# Editing a nanobody against an actinomycete MIP18 family-like protein

The starting design is a 115-residue nanobody with no dependable predicted position on its target, a MIP18 family-like domain-containing protein from Actinomycetes. All structures and binding effects here are computed, not measured in a laboratory.

Target sequence: MTTPTTPSPTTVADVEEAMRDVIDPELGINVVDLGLVYGIMLEQNTAVIDMTLTSAACPLTDVIEDQSAQALDGLVDGFRINWVWMPPWGPEKITSDGREQMRALGFNI

Starting binder sequence: QLQLVESGGGLVQAGGSMRLSCAASRNTYFIYMGWHRQAPGKQRELVAKISPAYIRYADSVKGRFTISRDNTKNTVYLQMNSLKVEDTAVYYCAARDLYTLEEYWGQGTQVTVSS

Here is the predicted structure of the unmutated complex.
Amino acid sequence: MTTPTTPSPTTVADVEEAMRDVIDPELGINVVDLGLVYGIMLEQNTAVIDMTLTSAACPLTDVIEDQSAQALDGLVDGFRINWVWMPPWGPEKITSDGREQMRALGFNI
Amino acid sequence: QLQLVESGGGLVQAGGSMRLSCAASRNTYFIYMGWHRQAPGKQRELVAKISPAYIRYADSVKGRFTISRDNTKNTVYLQMNSLKVEDTAVYYCAARDLYTLEEYWGQGTQVTVSS
Repeated sequence: MTTPTTPSPTTVADVEEAMRDVIDPELGINVVDLGLVYGIMLEQNTAVIDMTLTSAACPLTDVIEDQSAQALDGLVDGFRINWVWMPPWGPEKITSDGREQMRALGFNI
Repeated sequence: QLQLVESGGGLVQAGGSMRLSCAASRNTYFIYMGWHRQAPGKQRELVAKISPAYIRYADSVKGRFTISRDNTKNTVYLQMNSLKVEDTAVYYCAARDLYTLEEYWGQGTQVTVSS
């Protein structure tokens, strides 16, 4: 017998943690550790996620949308990604865990 | 100034093979490197692109062309097998710098496939 699901409200932190399952298709590192998630809001259990990409010239937004749908399934009633390009992304937004992964890929960061 | 320098182009008979190389003029880190081509009277099109987690090919070259990358030399290669007259084009190297997010382009190298 599995433990019953505890009824507690989904938080912004829950959504952020779920987004760690969403992988930037070019670098292979999750969007949170790359600093691509600029903000998260919850509107009546619908997540509104402000995101950017490292490359506007080759956007794979459909891939990110599909992964986000899978990552957020069962956590929220719906979601919307609001693609933003300001402020411009830079490598300084990468988290310490993201930098370790980048170094494993050979980046001197 | 960062420059991308292509090499390896030339004339080859249909069915033959050719290997293109592209090297950066200084050390930096690229999110991706890749190849585009432009045939006479046509628009420039993606041929192949390689990043740490992703390789993409144009449908017209899948199974015949192989892209590879040497990160220690900031060099990308395009192995072209089973060449067709339709592959005749100027081939351009392109790369996106991690730090500036700018995309750089080479001057191009001519590939001519004769029947």

Numbering runs sequentially along each chain, not by an antibody scheme. CDR1, CDR2 and CDR3 are the binder's variable loops, and every edit is to the binder.

## The binder's three loops

Problem 1. This step puts tryptophan in place of Tyr32 in CDR1 and glutamate in place of Arg96 in CDR3. Neither old residue has reliable contacts. Assess whether the pair damages binding.

Solution. It doesn't; predicted binding is about the same. The binder still has no settled position, so contacts offer no explanation. The starting design stays.

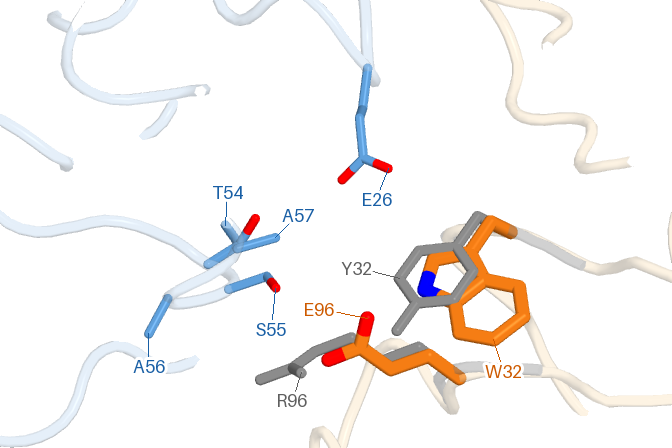
Tryptophan in place of Tyr32 and glutamate in place of Arg96, with old side chains gray, new ones orange, and target Glu26, Thr54 and Ser55 blue. Dashes in these pictures mark polar contacts in a single prediction; some don't hold up in repeat predictions, and the text doesn't count them.

Problem 2. CDR1 takes aspartate in place of Tyr29 and tryptophan in place of Tyr32, neither tyrosine having a defined partner. How does this alter recognition of the target?

Solution. Predicted recognition improves, and both edits are kept. The binder now settles: Asp29 rests against target Phe107 and hydrogen-bonds to the backbone of target Asn108, while Trp32 grazes target Glu26. Asp29 may supply an anchor, though neither edit is tested alone.

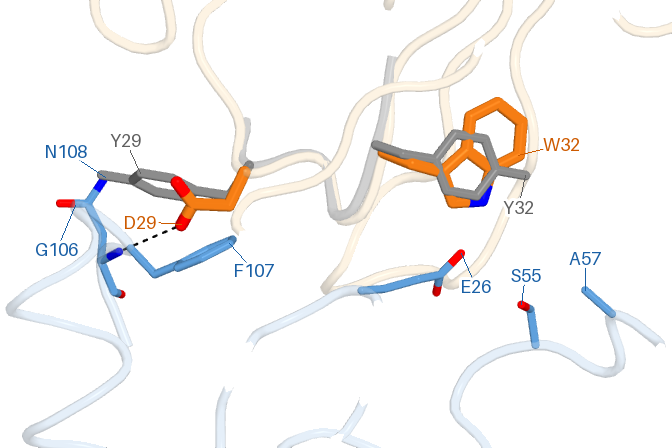
Aspartate in place of Tyr29 and tryptophan in place of Tyr32, with target Glu26, Phe107 and Asn108.

Problem 3. In CDR2, Tyr54 brushes target Pro25. In CDR3, Arg96 hydrogen-bonds to the backbone of target Thr54 and lies against target Ser55. Characterise the outcome of arginine in place of Tyr54 with glutamate in place of Arg96.

Solution. Improved predicted binding; both edits carry forward. Arg54 forms a salt bridge with target Glu26, which also gains a hydrogen bond from binder Ser51 and contact with binder Ala53. Glu96 only skims target Thr54 and Ser55. Pairing opposite charges plausibly helps, but the edits' contributions cannot be separated.

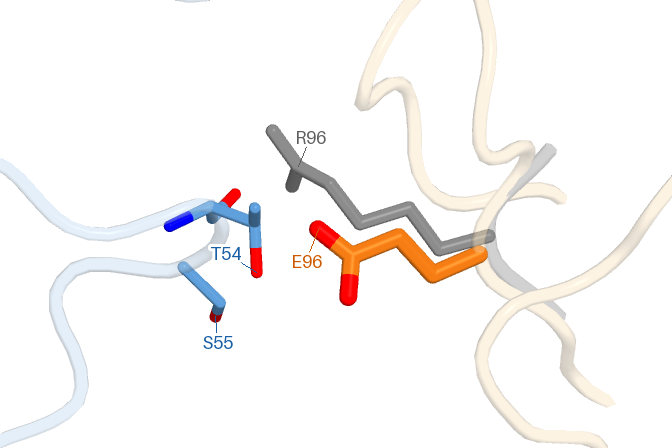
Glutamate in place of Arg96, with target Thr54 and Ser55.

## Around the target's Glu26 loop

Problem 4. Binder Ala53 nestles against target Glu26 and Leu27, sharing a backbone-to-backbone hydrogen bond with Glu26. Is valine in place of Ala53 better, worse or the same, compared with the best design so far?

Solution. Far worse in predicted binding, so alanine stays. Valine touches target Glu26, Leu27 and Gly28, but the backbone bond disappears, as does binder Pro52's contact with target Leu27. The branched side chain probably prevents the two loops from fitting closely.

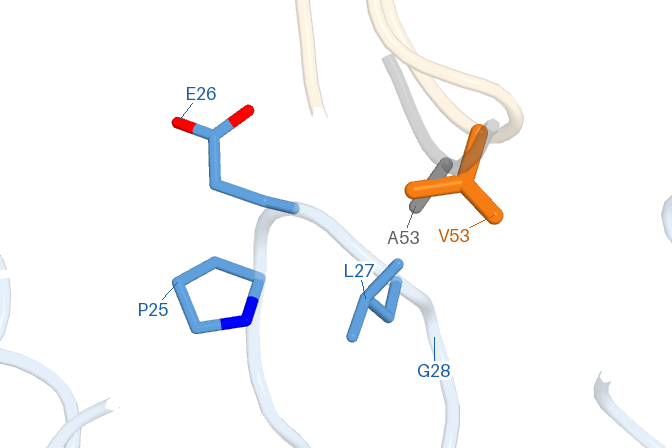
Valine in place of Ala53, with target Pro25, Glu26, Leu27 and Gly28.

Problem 5. In CDR2, Ser51 hydrogen-bonds to both backbone and side chain of target Glu26, while binder Glu96 skims target Thr54 and Ser55. Is alanine in place of Ser51, with tyrosine in place of Glu96, an upgrade?

Solution. No, a large predicted downgrade, and both edits are dropped. The binder can no longer be placed reliably. Losing serine's hydroxyl may release the target's glutamate, although the bulky tyrosine could also be responsible.

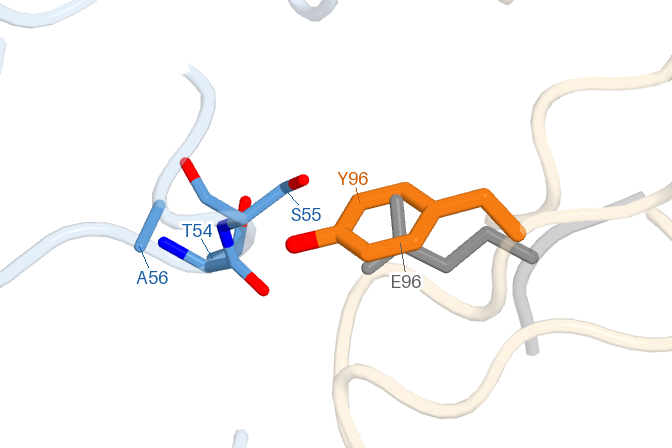
Tyrosine in place of Glu96, laid onto the earlier design's pose, with target Thr54, Ser55 and Ala56.

## The target's hydrophobic surface and chain end

Problem 6. In CDR2, Pro52 sits against target Leu27, Leu105 and Phe107. In CDR3, Tyr99 touches target Pro91 and hydrogen-bonds to the backbone of target Asn108. Assess whether leucine in place of Pro52, with aspartate in place of Tyr99, damages binding.

Solution. It does; predicted binding suffers greatly, and neither edit stays. Leu52 keeps proline's partners and adds a backbone bond to target Glu26, while Asp99 hardly reaches target Pro91. Binder Arg54 gains target Leu60, but binder Lys49 loses its salt bridge to target Glu26, and binder Ile31 and Leu98 leave target Leu27 and Met102, respectively. Replacing the rigid proline or adding a charge may shift the whole fit.

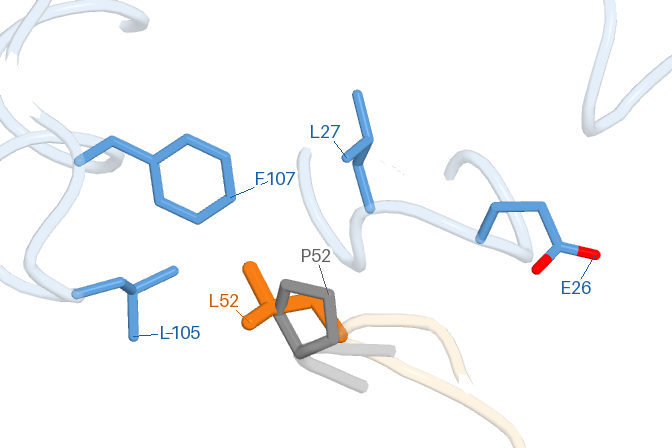
Leucine in place of Pro52, with target Glu26, Leu27, Leu105 and Phe107.

Problem 7. Binder Asp29 contacts target Phe107 and Asn108, and Leu101 in CDR3 leans on target Thr54 and Trp89. How does phenylalanine in place of Asp29, with glutamine in place of Leu101, alter recognition?

Solution. Predicted recognition worsens, so the pair is discarded. Phe29 meets target Met102 and Phe107 but gives up the Asn108 hydrogen bond. Gln101 touches target Trp89 and bonds to its backbone. Binder Pro52 loses target Leu105, and binder Leu98 loses target Met102 and Phe107, suggesting that the new ring displaces existing packing.

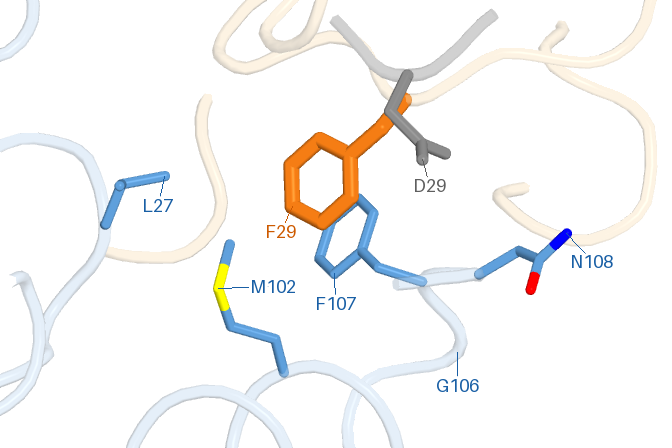
Phenylalanine in place of Asp29, with target Met102, Phe107 and Asn108.

Problem 8. Binder Tyr99 lies against target Pro91 and bonds to the backbone of target Asn108. Characterise the outcome of alanine in place of Tyr99.

Solution. Improved predicted binding, making this the best design so far. Alanine only grazes target Pro91 and loses the hydrogen bond, so the contacts do not explain the gain. Perhaps accommodating the large ring costs more than its contacts return.

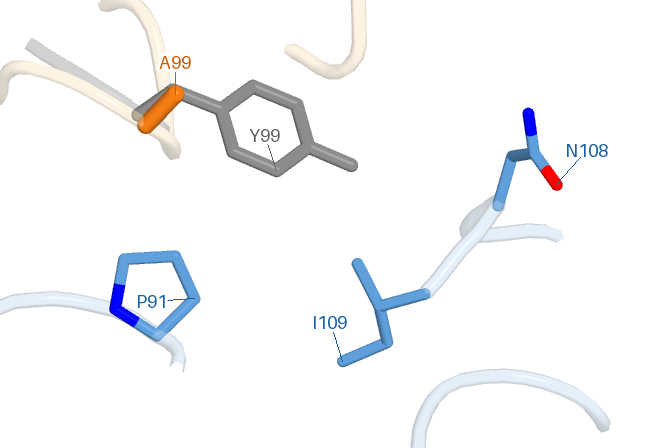
Alanine in place of Tyr99, with target Pro91, Asn108 and Ile109.

## Around target Leu27

Problem 9. In CDR1, Ile31 rests on target Leu27. Does glutamate in place of Ile31 leave binding better, worse or the same?

Solution. Worse, by prediction, and isoleucine stays. Glu31 still touches target Leu27 and hydrogen-bonds to target Thr54, but it lies near the negatively charged target Asp24. Binder Lys49 loses its salt bridge, and binder Pro52 and Ala53 lose some packing. Repulsion between the acids probably outweighs the new bond.

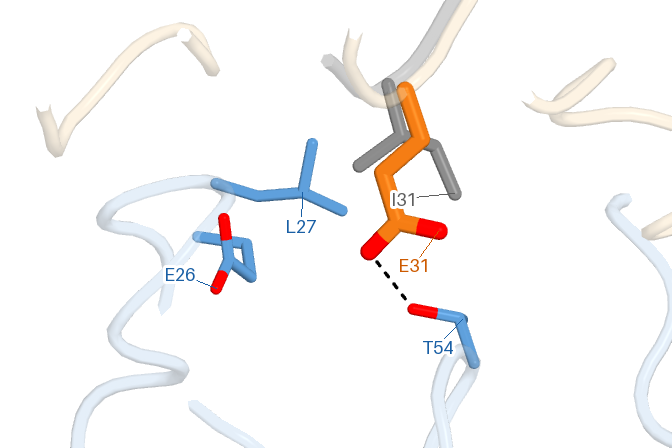
Glutamate in place of Ile31, with target Glu26, Leu27 and Thr54.

Problem 10. Binder Pro52 touches target Leu27, Leu105 and Phe107, while binder Arg54 meets target Pro25 and pairs with target Glu26. Is histidine in place of Pro52, with leucine in place of Arg54, an upgrade?

Solution. No, a steep predicted downgrade, and neither is kept. His52 adds a backbone bond to target Glu26 but loses target Phe107. Leu54 touches that glutamate without a charge to pair with it. Binder Ser51 loses a hydrogen bond, and binder Ile31 and Ala53 leave target Leu27. Either edit could be disturbing the fit of CDR2.

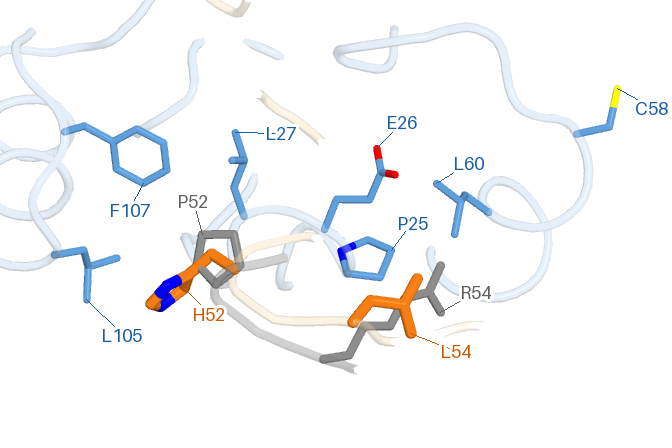
Histidine in place of Pro52 and leucine in place of Arg54, with target Pro25, Glu26, Leu27, Leu105 and Phe107.

## CDR1 beside target Phe107 and Asn108

Problem 11. Binder Asp29 now lies against target Phe107 and Asn108, hydrogen-bonding to the latter's backbone. Assess whether tyrosine in place of Asp29 damages binding.

Solution. It does; modelled binding suffers badly, so aspartate stays. Tyrosine makes the same contacts, which therefore cannot explain the drop. Binder Ile31, however, moves from target Leu27 to target Glu26, hinting that added bulk or lost charge repositions CDR1.

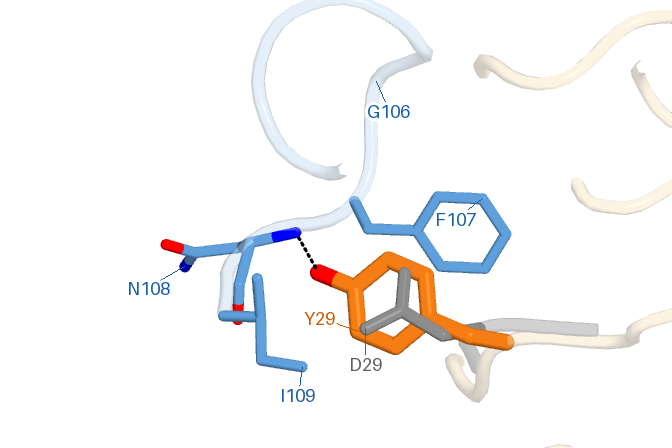
Tyrosine in place of Asp29, with target Gly106, Phe107, Asn108 and Ile109.

Problem 12. Binder Asp29 has the same partners, target Phe107 and Asn108. How does phenylalanine in place of Asp29, on its own, alter recognition?

Solution. Predicted recognition worsens sharply, and the edit is dropped. The ring reaches target Met102, Phe107 and Ile109, but the hydrogen bond goes. Binder Ile31, Lys49 and Pro52 lose their links to target Leu27, Glu26 and Leu105, respectively. Again, a ring here seems to unsettle contacts elsewhere.

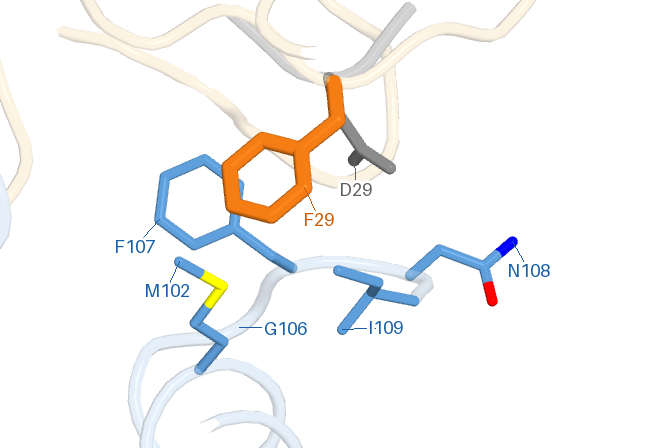
Phenylalanine in place of Asp29, with target Met102, Phe107, Asn108 and Ile109.

Problem 13. Binder Asp29 contacts target Phe107 and Asn108, and binder Leu101 contacts target Thr54 and Trp89. Is serine in place of Asp29, with histidine in place of Leu101, better, worse or the same?

Solution. Worse in predicted binding; neither carries forward. Ser29 retains only target Phe107, while His101 touches target Trp89 and bonds to the backbones of target Thr54 and Trp89. Binder Arg54 and Ala99 gain packing, but binder Ala53 and Glu96 lose some, and binder Lys49's salt bridge breaks. Small size alone may not suffice at position 29, though histidine could share the blame.

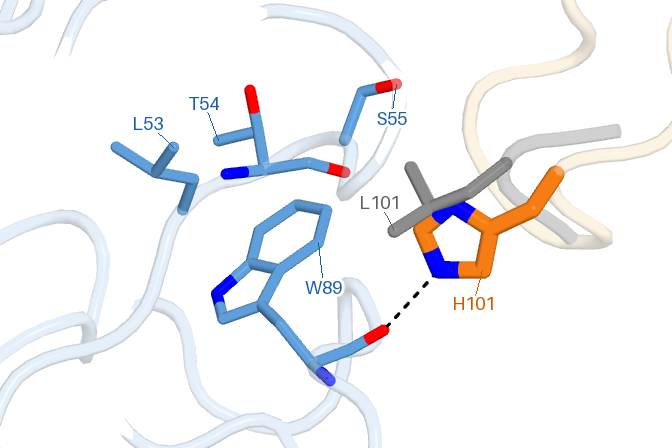
Histidine in place of Leu101, with target Leu53, Thr54, Ser55 and Trp89.

Problem 14. Binder Asp29 bonds to target Asn108 beside Phe107, and binder Arg54 pairs with target Glu26 beside Pro25. Characterise the outcome of phenylalanine in place of both Asp29 and Arg54.

Solution. Severely impaired predicted binding, and both are rejected. No dependable binding position remains. Phe29 is already unfavourable alone, and removing a salt bridge as well plausibly leaves too little to orient the binder.

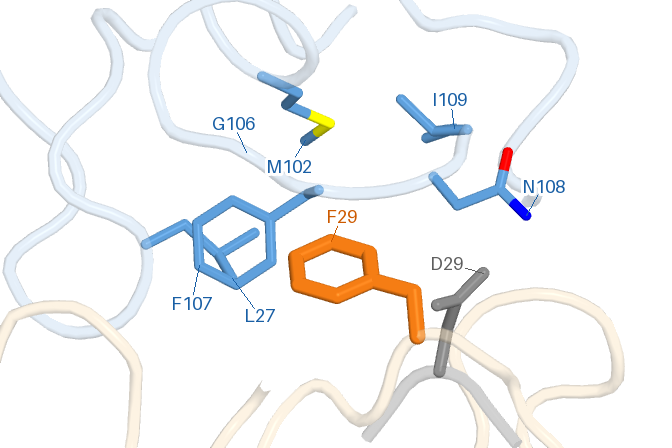
Phenylalanine in place of Asp29, with target Leu27, Met102, Phe107 and Asn108.

## The target loops facing CDR3 and CDR2

Problem 15. Binder Glu96 now touches and hydrogen-bonds to target Ser55, while binder Leu101 rests on target Thr54 and Trp89. Is phenylalanine in place of Glu96, with isoleucine in place of Leu101, an upgrade?

Solution. No, a predicted downgrade, so both are set aside. Phe96 lies against target Thr54 and Ser55 without the hydrogen bond, and Ile101 meets target Trp89 and Gly90. Binder Leu98 gains target Pro91, but binder Arg54 loses its salt bridge. The added packing apparently fails to repay the lost polar contacts.

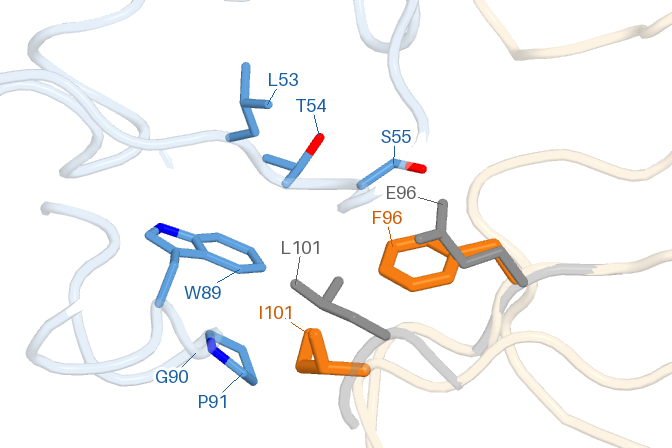
Phenylalanine in place of Glu96 and isoleucine in place of Leu101, with target Thr54, Ser55, Trp89 and Gly90.

Problem 16. Binder Ser51 hydrogen-bonds to target Glu26, and binder Pro52 sits among target Leu27, Leu105 and Phe107. Assess whether lysine in place of Ser51, with tyrosine in place of Pro52, damages binding.

Solution. It does; predicted binding suffers heavily, and neither edit is kept. The binder loses its defined placement. These larger side chains probably cannot fit where CDR2 approaches so closely, though their separate effects are unknown.

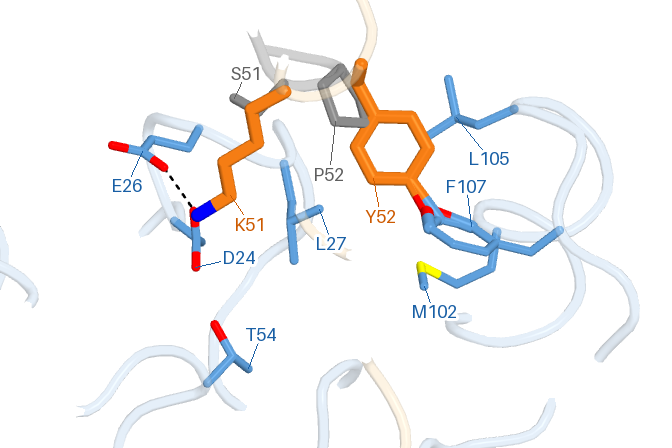
Lysine in place of Ser51 and tyrosine in place of Pro52, with target Glu26, Leu27, Leu105 and Phe107.

## The whole interface

The best design overall comes from step 8 and carries Asp29, Trp32, Arg54, Glu96 and Ala99. It is predicted to bind far better than the start, with moderate confidence in the modelled interface.

Final binder sequence: QLQLVESGGGLVQAGGSMRLSCAASRNTDFIWMGWHRQAPGKQRELVAKISPARIRYADSVKGRFTISRDNTKNTVYLQMNSLKVEDTAVYYCAAEDLATLEEYWGQGTQVTVSS

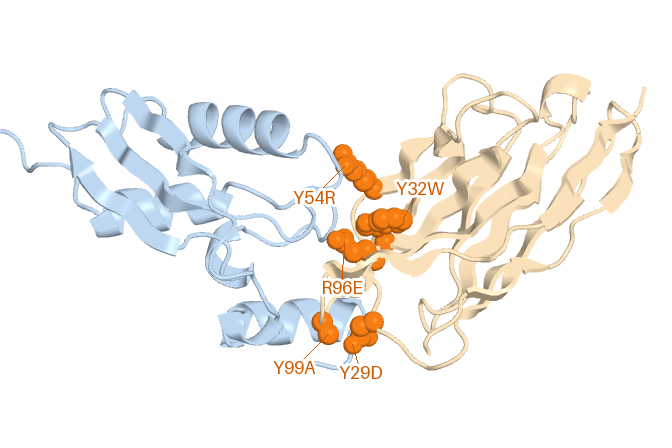
The final complex, with the target pale blue, the binder pale orange, and side chains that differ from the start as orange spheres.

The predictions favour a CDR2 that surrounds target Glu26, with positive charges at binder positions 49 and 54, a small hydroxyl at 51, and an alanine at 53 that lets the backbones bond. They also favour nonpolar packing: binder Ile31 on target Leu27, binder Pro52 on target Leu27, Leu105 and Phe107, binder Leu98 on target Trp89, Met102 and Phe107, and binder Leu101 on target Thr54 and Trp89. Hydrogen bonds complete the fit, from binder Asp29 and framework Lys73 to the target backbone at Asn108 and Leu105, respectively, and from binder Glu96 to target Ser55. At binder position 99, alanine is preferred to tyrosine.

The predictions disfavour aromatic rings at binder position 29, negative charge at 31 and branching at 53. Less certainly, because those edits come in pairs, they also disfavour replacing binder Ser51, Pro52 or Arg54. On this target, a new local contact seldom appears to repay disruption elsewhere in the interface.